# Reading a nanobody interface, side chain by side chain

The surface our nanobody covers has two parts: a helical face, where charged side chains surround a hydrophobic patch, and a neighbouring strand whose backbone is open to hydrogen bonding. It belongs to our target, an EVE domain-containing protein from Priestia.

Here is the target: MHYIYIINDFLVTDQDKIKAEEIVKILLNKKIWVYTPSTPNLKKMQPEDKVVVYMAGEKRKKFVGYFEIAEDINKHNFNGNTEEEEYIFNLFPLAASIKNIQLFETPIYIKDIKNDLEFIKDKKNYGVFLRSSVRAVSEKDFERILIHTN

And here is the starting nanobody: QVQLQESGGGLVQAGGSLRLSCAASGRTDDIKMMGWFRQAPGKEREFVAAINLDDNITYDADSVKGRFAISRDNAKNTVYLQMNSLKPEDTAVYYCAAVVVVPVGGQNRLRRYWGQGTQVTVSS

Folding the sequences together gives this model.
């Protein structure tokens, strides 16, 4: 199966946040990905499923890379080495190792590819289709994301 | 460093056929995907077709489904776009694209390369 993981900044307080870029960097460096019990499609995701990472937010709206899920998603007891890591692991109590990590040297902006994606059924209001934290997509749309460049 | 060279464009009557070729050269061992995009005047570049070189599975845009077919040479690193039942709306510059896995330190990166394009003109 194929999924998009949509990530945005995490608000720590009303005045403090962890940027999506830092969260992605931490998770990819540790070769894990994290989830909550309320994550959409949580029970459907399995080892070998492919995930492309989308960064939401006003100045991002871009795909940045992909990975494969390497094991079943389960509770973790990870400890962070920094305050940011501890916050992430406390907010997201579920995790799985990831493999076959591939970063895009140039991000793929949704505005540049939306017309070619079938799951974007309204090309003017495309953001509606990227609001969930995890969305299932067809293999066709997944591969269309991978081949697109600017 | 991958270089892509398109060929096979030209002028054709509506209802006709053309076959585009794209040859990849340079560091081609790690090409993951190859495909075709097109751009008509005043329009955004749009996806046409792609092939995954690991499993040879192909993907088409709905606008060309049943009319265009992407394939590869079994000798590797050349892909073809067979275009049948051409319409004036297919008039565009057609670009070959490749996605290459490039190892950088301990991380794999996906790098994209484009050809220079070949003009396809379909007259009514």
């Amino acid at each position: 199966m194929h999924y998009i993981y949509i990530i945005n900044d995490f608000l720590v307080t009303d005045q403090d946040k962890i940027k999506a870029e830092e969260i992605v960097k931490i998770l990819l460096n540790k070769k894990i990905w994290v989830y909550t019990p309320s994550t959409p499609n949580l029970k459907k995701m399995q080892p070998e499923d492919k995930v492309v990472v989308y960064m939401a937010g006003e100045k991002r709206k871009k795909f940045v890379g992909y990975f494969e899920i390497a094991e079943d998603i389960n509770k973790h007891n990870f400890n962070g080495n920094t305050e940011e890591e501890e916050y992430i692991f406390n907010l997201f109590p579920l995790a799985a190792s990831i493999k076959n990590i591939q970063l895009f040297e140039t991000p793929i902006y949704i505005k540049d590819i939306k017309n070619d994606l079938e799951f974007i059924k309204d090309k003017k209001n495309y953001g509606v289709f990227l609001r969930s934290s995890v969305r299932a997509v067809s293999e066709k749309d997944f591969e269309r994301i991978l081949i697109h460049t600017n | 460093q991958v270089q892509l060279q398109e060929s096979g464009g030209g002028l054709v009557q509506a209802g006709g056929s053309l076959r585009l070729s794209c040859a990849a050269s340079g560091r081609t061992d790690d090409i993951k995907m190859m495909g075709w995009f097109r751009q008509a005047p005043g329009k955004e570049r749009e996806f046409v077709a792609a092939i995954n070189l690991d499993d040879n599975i192909t993907y088409d845009a709905d606008s060309v489904k049943g009319r265009f077919a992407i394939s590869r040479d079994n000798a590797k690193n050349t892909v073809y776009l067979q275009m049948n039942s051409l319409k004036p709306e297919d008039t565009a510059v057609y670009y070959c694209a490749a996605v290459v896995v490039v190892p950088v330190g301990g991380q794999n990166r996906l790098r994209r390369y484009w050809g220079q394009g070949t003009q396809v003109t379909v007259s009514s």

Every structure and outcome here comes from a prediction model, with no experiment behind it. Residues are numbered sequentially along each chain, without an antibody numbering scheme. Each candidate is made from the best binder so far, the working design, and compared with it.

## 1. Y59K

We begin in CDR2, where Y59 hydrogen-bonds to the target's E139 and rests against E139, K140 and E143. Applied to this binder, Y59K yields a looser predicted binder, so we keep tyrosine.

The model cannot place the variant with confidence, which leaves us no new contacts to read. Lysine might seem a natural partner for the glutamates, but the target's K140 may repel it.

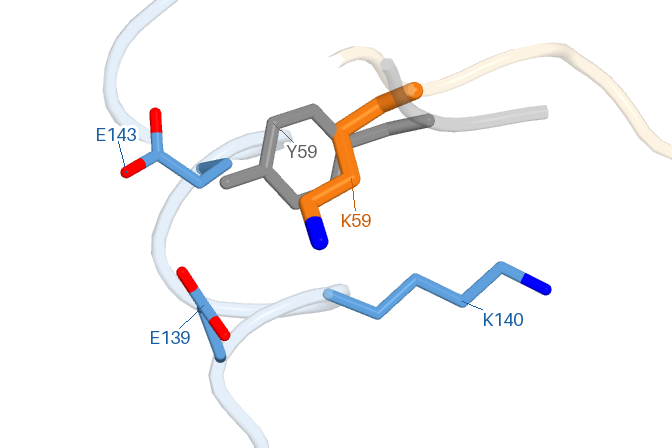
Y59K, with the old side chain in gray, the new one in orange, and target residues E139, K140 and E143 in blue. These views use one predicted model apiece and draw its polar contacts as dashes; the text follows the consensus of the predictions, so the two can differ.

## 2. L110R

Over in CDR3, L110 touches the target's Y66, Q102 and F104, while its backbone pairs with L103 and E105. For the L110R variant, predicted affinity rises, and it becomes the working design.

Arginine keeps the backbone pairing and the F104 contact, hydrogen-bonds to Q102 and reaches the target's L146. The binder's V101 also settles against Q102. A long side chain with a polar tip plausibly helps by serving both kinds of neighbour.

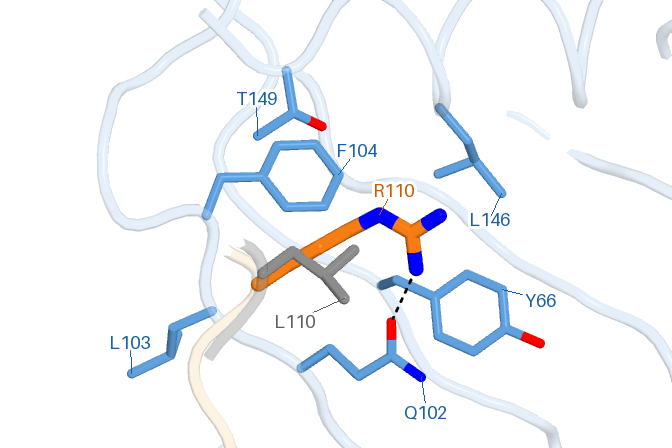
L110R among target residues Y66, Q102, L103, F104 and L146.

## 3. Y59N

Back in CDR2, Y59 now lies against the target's K140 and E143. In silico, the Y59N variant's affinity improves over the working design, and we carry it forward.

Asparagine hydrogen-bonds to the target's R144 and to the backbone of K140, making close contact with both. A short, neutral amide seems to suit these basic neighbours better than tyrosine or lysine.

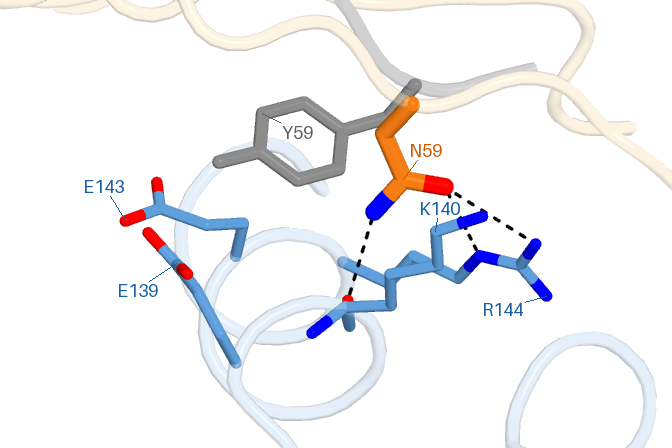
Y59N beside target residues E139, K140, E143 and R144.

## 4. M33R

In CDR1, M33 nestles against E143, L146 and I147 on the target's helix. The likely effect of M33R is that binding gets much weaker. Methionine stays.

No reliable pose emerges. Presumably, any attraction to E143 fails to repay the cost of pushing a large, charged group against leucine and isoleucine.

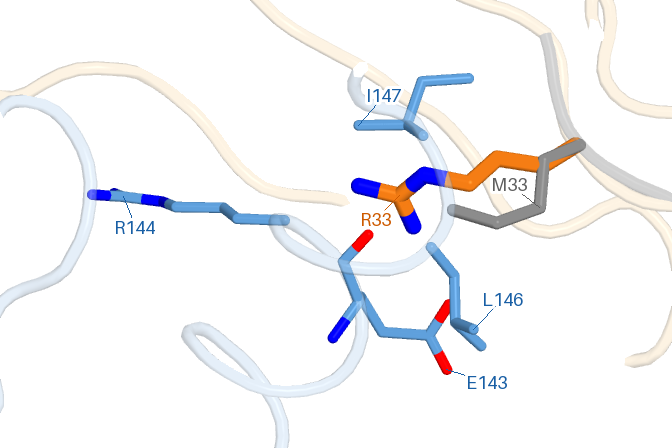
M33R laid onto the earlier design's pose, with target residues E143, R144, L146 and I147.

## 5. R109M

R109, in CDR3, leans on the target's L103. We try R109M, and modelled binding rises, so the mutation joins the working design.

Methionine touches both L103 and E105 of the target. The arginine has no salt bridge to give up, and a flexible, nonpolar chain is probably better company for that leucine.

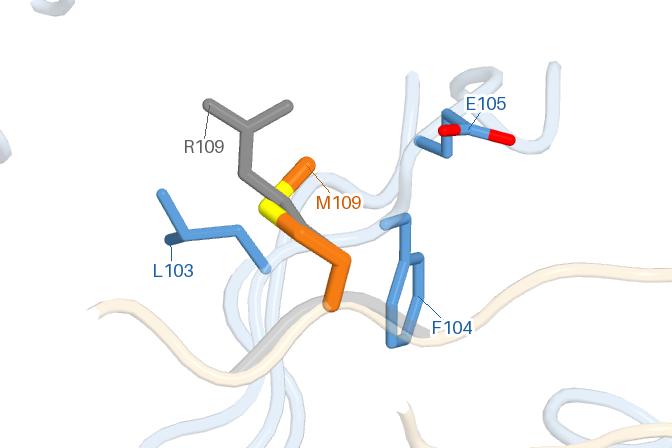
R109M alongside target residues L103, F104 and E105.

## 6. R111H

Next door, the binder's R111 lies along the target's E105 and forms a salt bridge with it. R111H yields a far looser binder in the prediction, and we keep arginine.

Histidine finds no consistent contact with the target, and the nanobody docks differently. Being shorter and mostly uncharged, it is a poor substitute in a salt bridge, which suggests that this charge pair helps hold the loop in place.

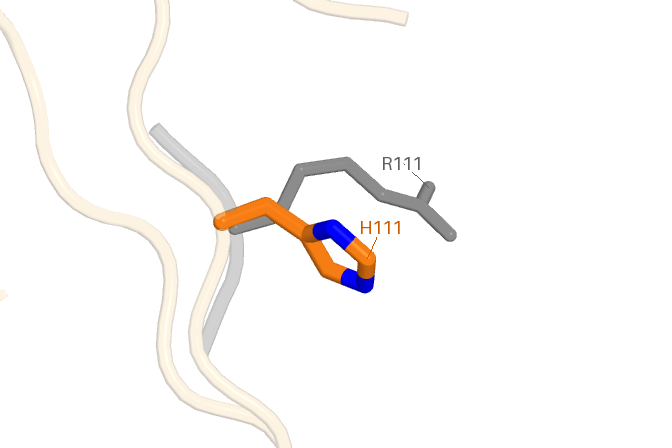
R111H, with the old binder laid onto the new pose and no target residue close enough to draw.

## 7. A50V

A50, in CDR2, touches the target's I147. For the A50V variant, computed affinity stays about level, so alanine remains.

Valine meets the same isoleucine. There seems to be room for a little more bulk, but that bulk finds no new partner.

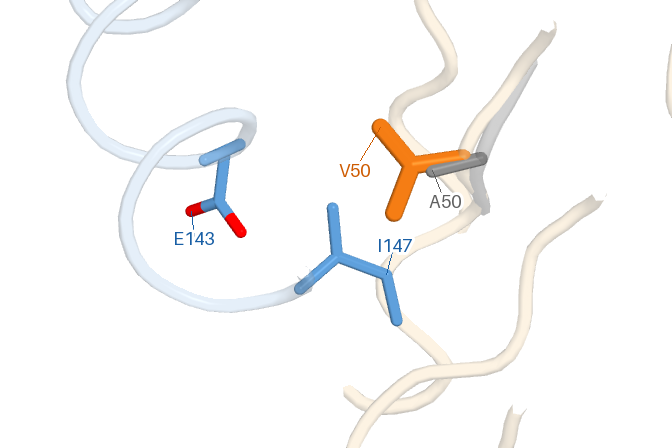
A50V near target residues E143 and I147.

## 8. I57N+R112H

This candidate changes two loops. In CDR2, I57 only grazes the target's E139. In CDR3, R112 hydrogen-bonds to the target's backbone at T106 and H148 and touches I108 and T149. In silico, affinity improves with I57N+R112H, and both mutations go forward.

N57 gains a hydrogen bond to E139. H112 bonds to the target's backbone at L146 and H148 and stays against T149. Either change could help, but because they arrive together we cannot divide the credit.

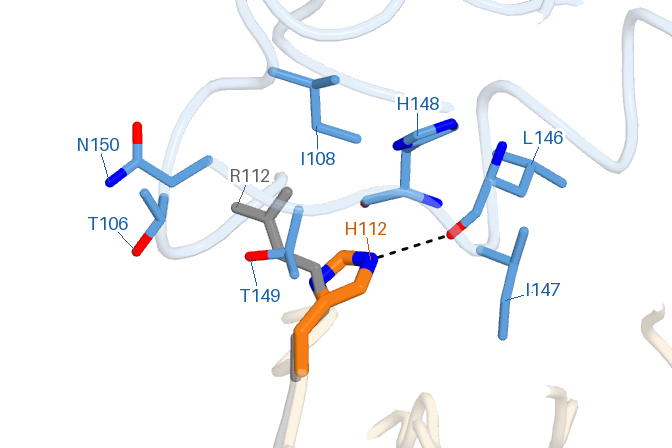
R112H with target residues T106, I108, L146, H148 and T149.

## 9. R110K

The binder's R110 hydrogen-bonds to the target's Q102, contacts F104 and L146, and maintains the backbone pairing. The expected effect of R110K is much weaker binding, so the working design stands.

The model settles on no trustworthy pose. Lysine keeps the charge, so charge alone seems insufficient here. It may lack both arginine's broad hydrogen-bonding tip and leucine's compact packing.

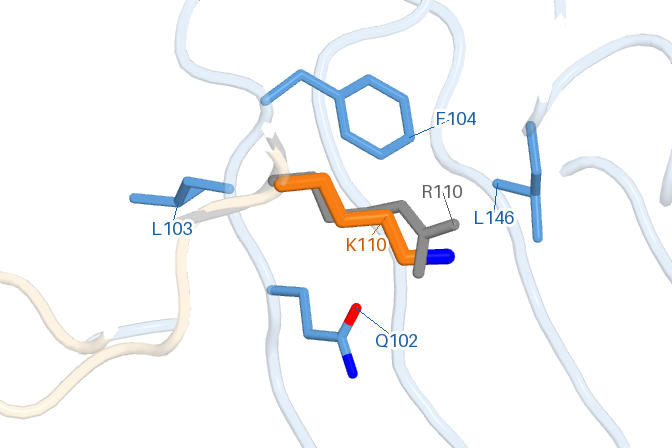
R110K with target residues Q102, L103, F104 and L146.

## 10. M33F

We return to the binder's M33, still seated on the target's E143, L146 and I147. We try M33F, and predicted binding drops. We set it aside.

Phenylalanine reaches the same residues, but the binder's A50 loses touch with I147. Perhaps the rigid, nonpolar ring fits this partly polar spot less comfortably than pliable methionine.

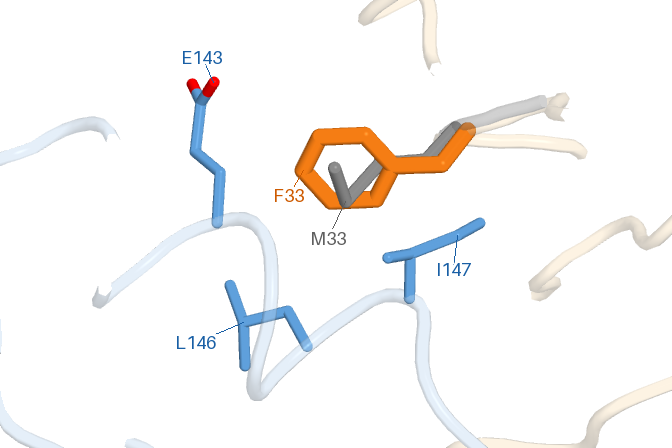
M33F against target residues E143, L146 and I147.

## 11. M33H

Now histidine replaces that same methionine over the target's E143, L146 and I147. M33H yields a binder predicted to be about equivalent to the working design, which keeps M33.

Histidine preserves the contacts with L146 and I147 and hydrogen-bonds to E143. So a ring can fit, possibly because this one is smaller than phenylalanine and, unlike arginine, mostly neutral.

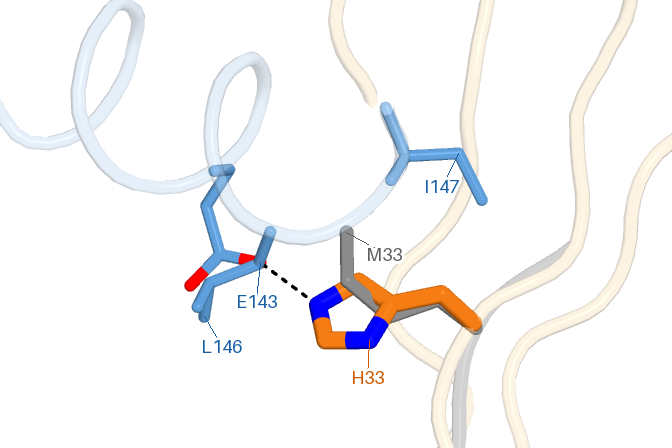
M33H against target residues E143, L146 and I147.

## 12. Q107T

Q107, in CDR3, rests on the target's L103. For the Q107T variant, predicted affinity stays roughly level, and we retain glutamine.

Threonine rests there too, so this contact apparently does not need the longer side chain.

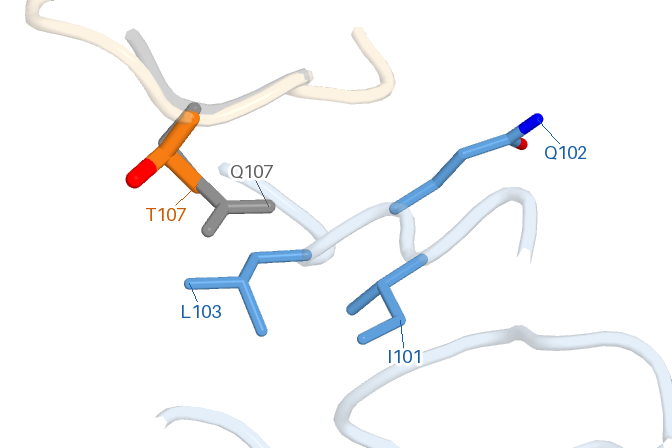
Q107T beside target residues I101, Q102 and L103.

## 13. M34L

In CDR1, M34 makes only glancing contact with the target's I147. In silico, the M34L variant's affinity is on par with the working design, which remains unchanged.

Leucine is just as peripheral, and that probably explains why the swap matters so little.

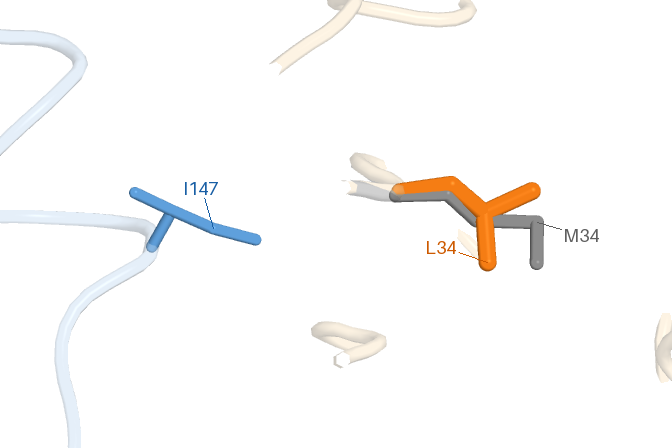
M34L with target residue I147.

## 14. V99T

V99, in CDR3, also borders the target's I147, sitting directly against it. The likely effect of V99T is that binding gets neither stronger nor weaker. Valine stays.

Threonine keeps that contact, presumably because its shape resembles valine's. The binder's R110 loses its packing against the target's Q102, at no evident cost.

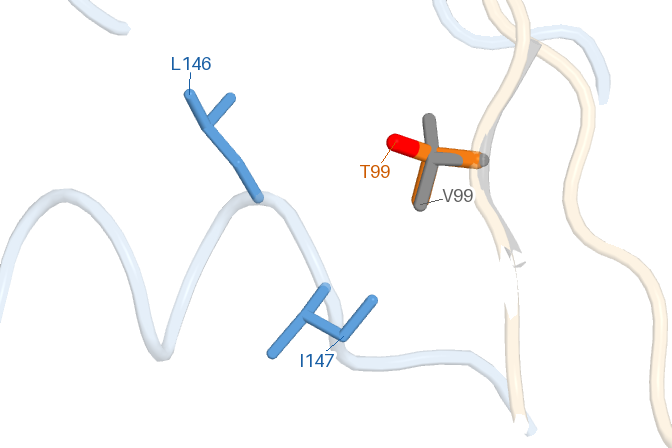
V99T near target residues L146 and I147.

## 15. R110L

Here we restore the original leucine in place of R110, which hydrogen-bonds to the target's Q102 and lies against Q102, F104 and L146. With R110L, binding rises, according to the model, and this becomes the working design.

Leucine keeps the backbone pairing and touches Q102 and F104. The binder's H112 gains contact with the target's F104 and I147, while its A50 and N108 lose contact with I147 and Q102, respectively.

Notice that the opposite swap is favored in candidate 2. The binder has since changed at positions 57, 59, 109 and 112. Leucine may let the new histidine settle more closely, though no candidate isolates that pairing.

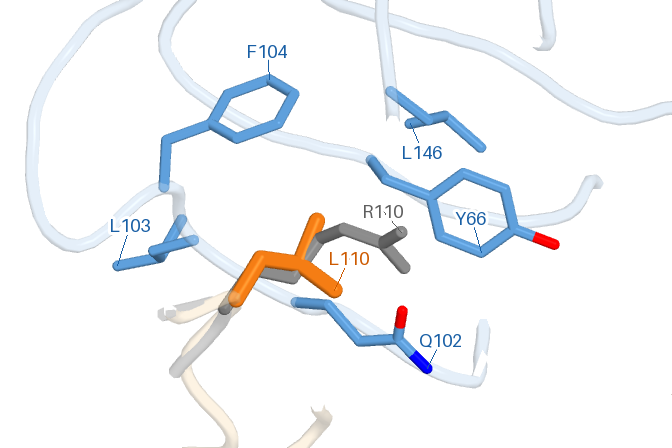
R110L among target residues Y66, Q102, L103, F104 and L146.

## 16. L110Q

The restored L110 sits against the target's Q102 and F104. L110Q yields a looser modelled binder, so we keep leucine.

Glutamine retains those contacts and the backbone pairing, and adds a hydrogen bond to Q102. The binder's R45 also bonds to the target's backbone at T149, but H112 comes away from F104. The new bonds apparently do not make up for poorer nonpolar packing.

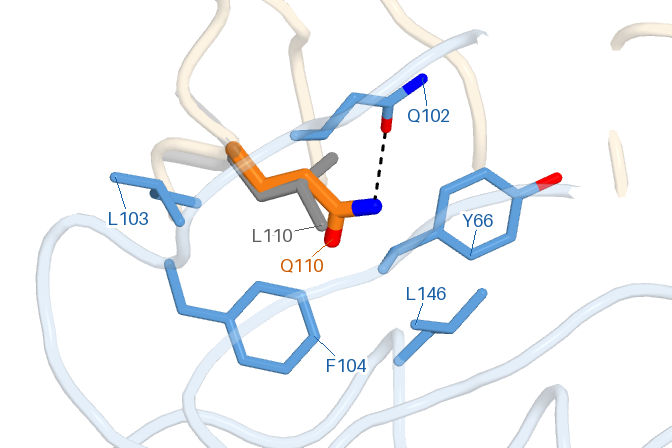
L110Q among target residues Y66, Q102, L103, F104 and L146.

## 17. H112N

The binder's H112 fits against the target's F104, I147 and T149 and bonds to the backbone of L146 and H148. For the H112N variant, expected affinity falls. Histidine stays.

Asparagine bonds to the backbone of I147 instead and keeps only the T149 packing. The binder's V101 also loses the target's Q102. The small amide probably cannot fill this space as the ring does.

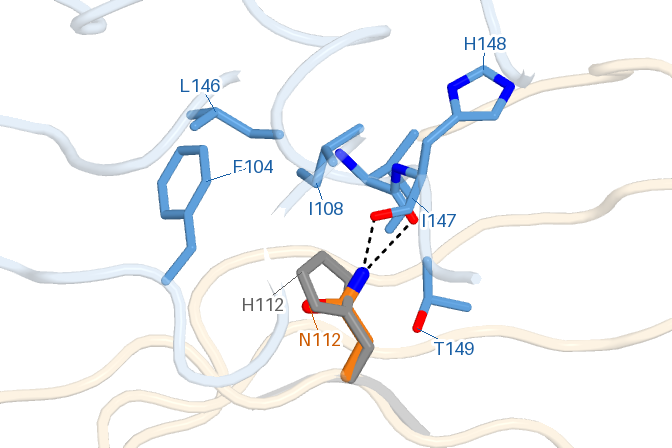
H112N with target residues F104, L146, I147, H148 and T149.

## 18. K32R

K32, in CDR1, hydrogen-bonds to the target's Q102. In silico, the K32R variant's affinity is about the same as the working design's, so we keep lysine.

Arginine holds that bond and both touches and hydrogen-bonds to the target's Y66, while the binder's N59 gains packing against the target's R144. The contacts do not explain why this brings no gain.

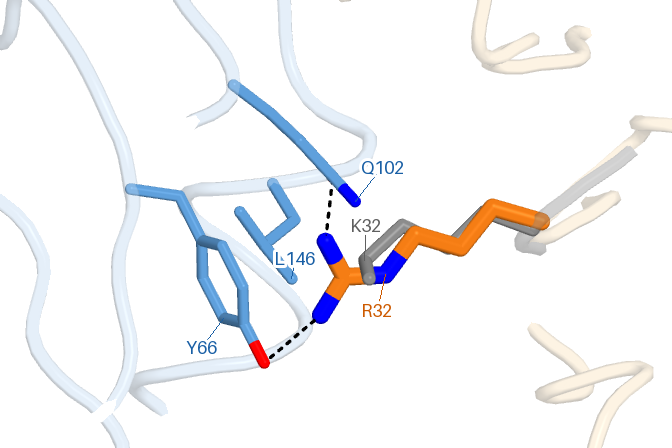
K32R beside target residues Y66, Q102 and L146.

## What this target wants

The best design is candidate 15, which carries I57N+Y59N+R109M+R112H and is predicted to bind far better than the starting nanobody.

Here is its sequence: QVQLQESGGGLVQAGGSLRLSCAASGRTDDIKMMGWFRQAPGKEREFVAAINLDDNNTNDADSVKGRFAISRDNAKNTVYLQMNSLKPEDTAVYYCAAVVVVPVGGQNMLRHYWGQGTQVTVSS

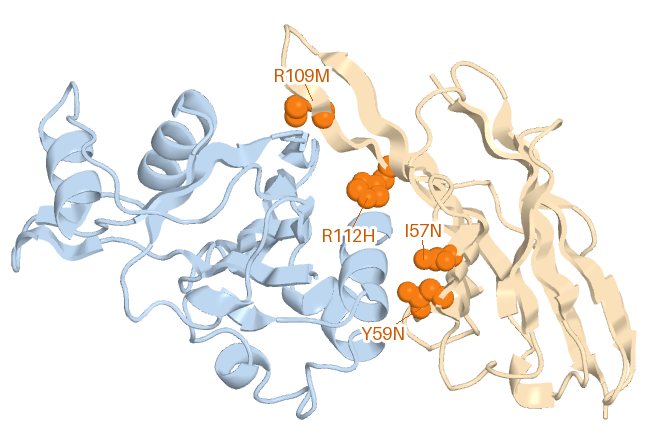
The final complex, with the target in pale blue, the binder in pale orange, and side chains that differ from the start as orange spheres.

Along the target's strand, the predictions favor a CDR3 that pairs its backbone with L103 and E105. They prefer methionine at binder position 109 and arginine at 111 for the salt bridge to E105. In the final setting, position 110 does best with leucine against the target's F104, and 112 with histidine, which combines packing with hydrogen bonds to the target's backbone.

On the helical face, they favor covering the target's I147 with uncharged side chains: the binder's M33, V99 and framework F37 and F47, with histidine tolerated at 33 and threonine at 99. At the charged rim, they favor a short, neutral amide at binder position 59. Asparagine at 57 fits too, though it is tested only together with H112.

The predictions argue against lysine at binder positions 59 and 110, glutamine at 110, arginine or phenylalanine at 33, histidine at 111 and asparagine at 112. They do not reliably reward an extra hydrogen bond, and their preference at one position can reverse once the rest of the binder changes.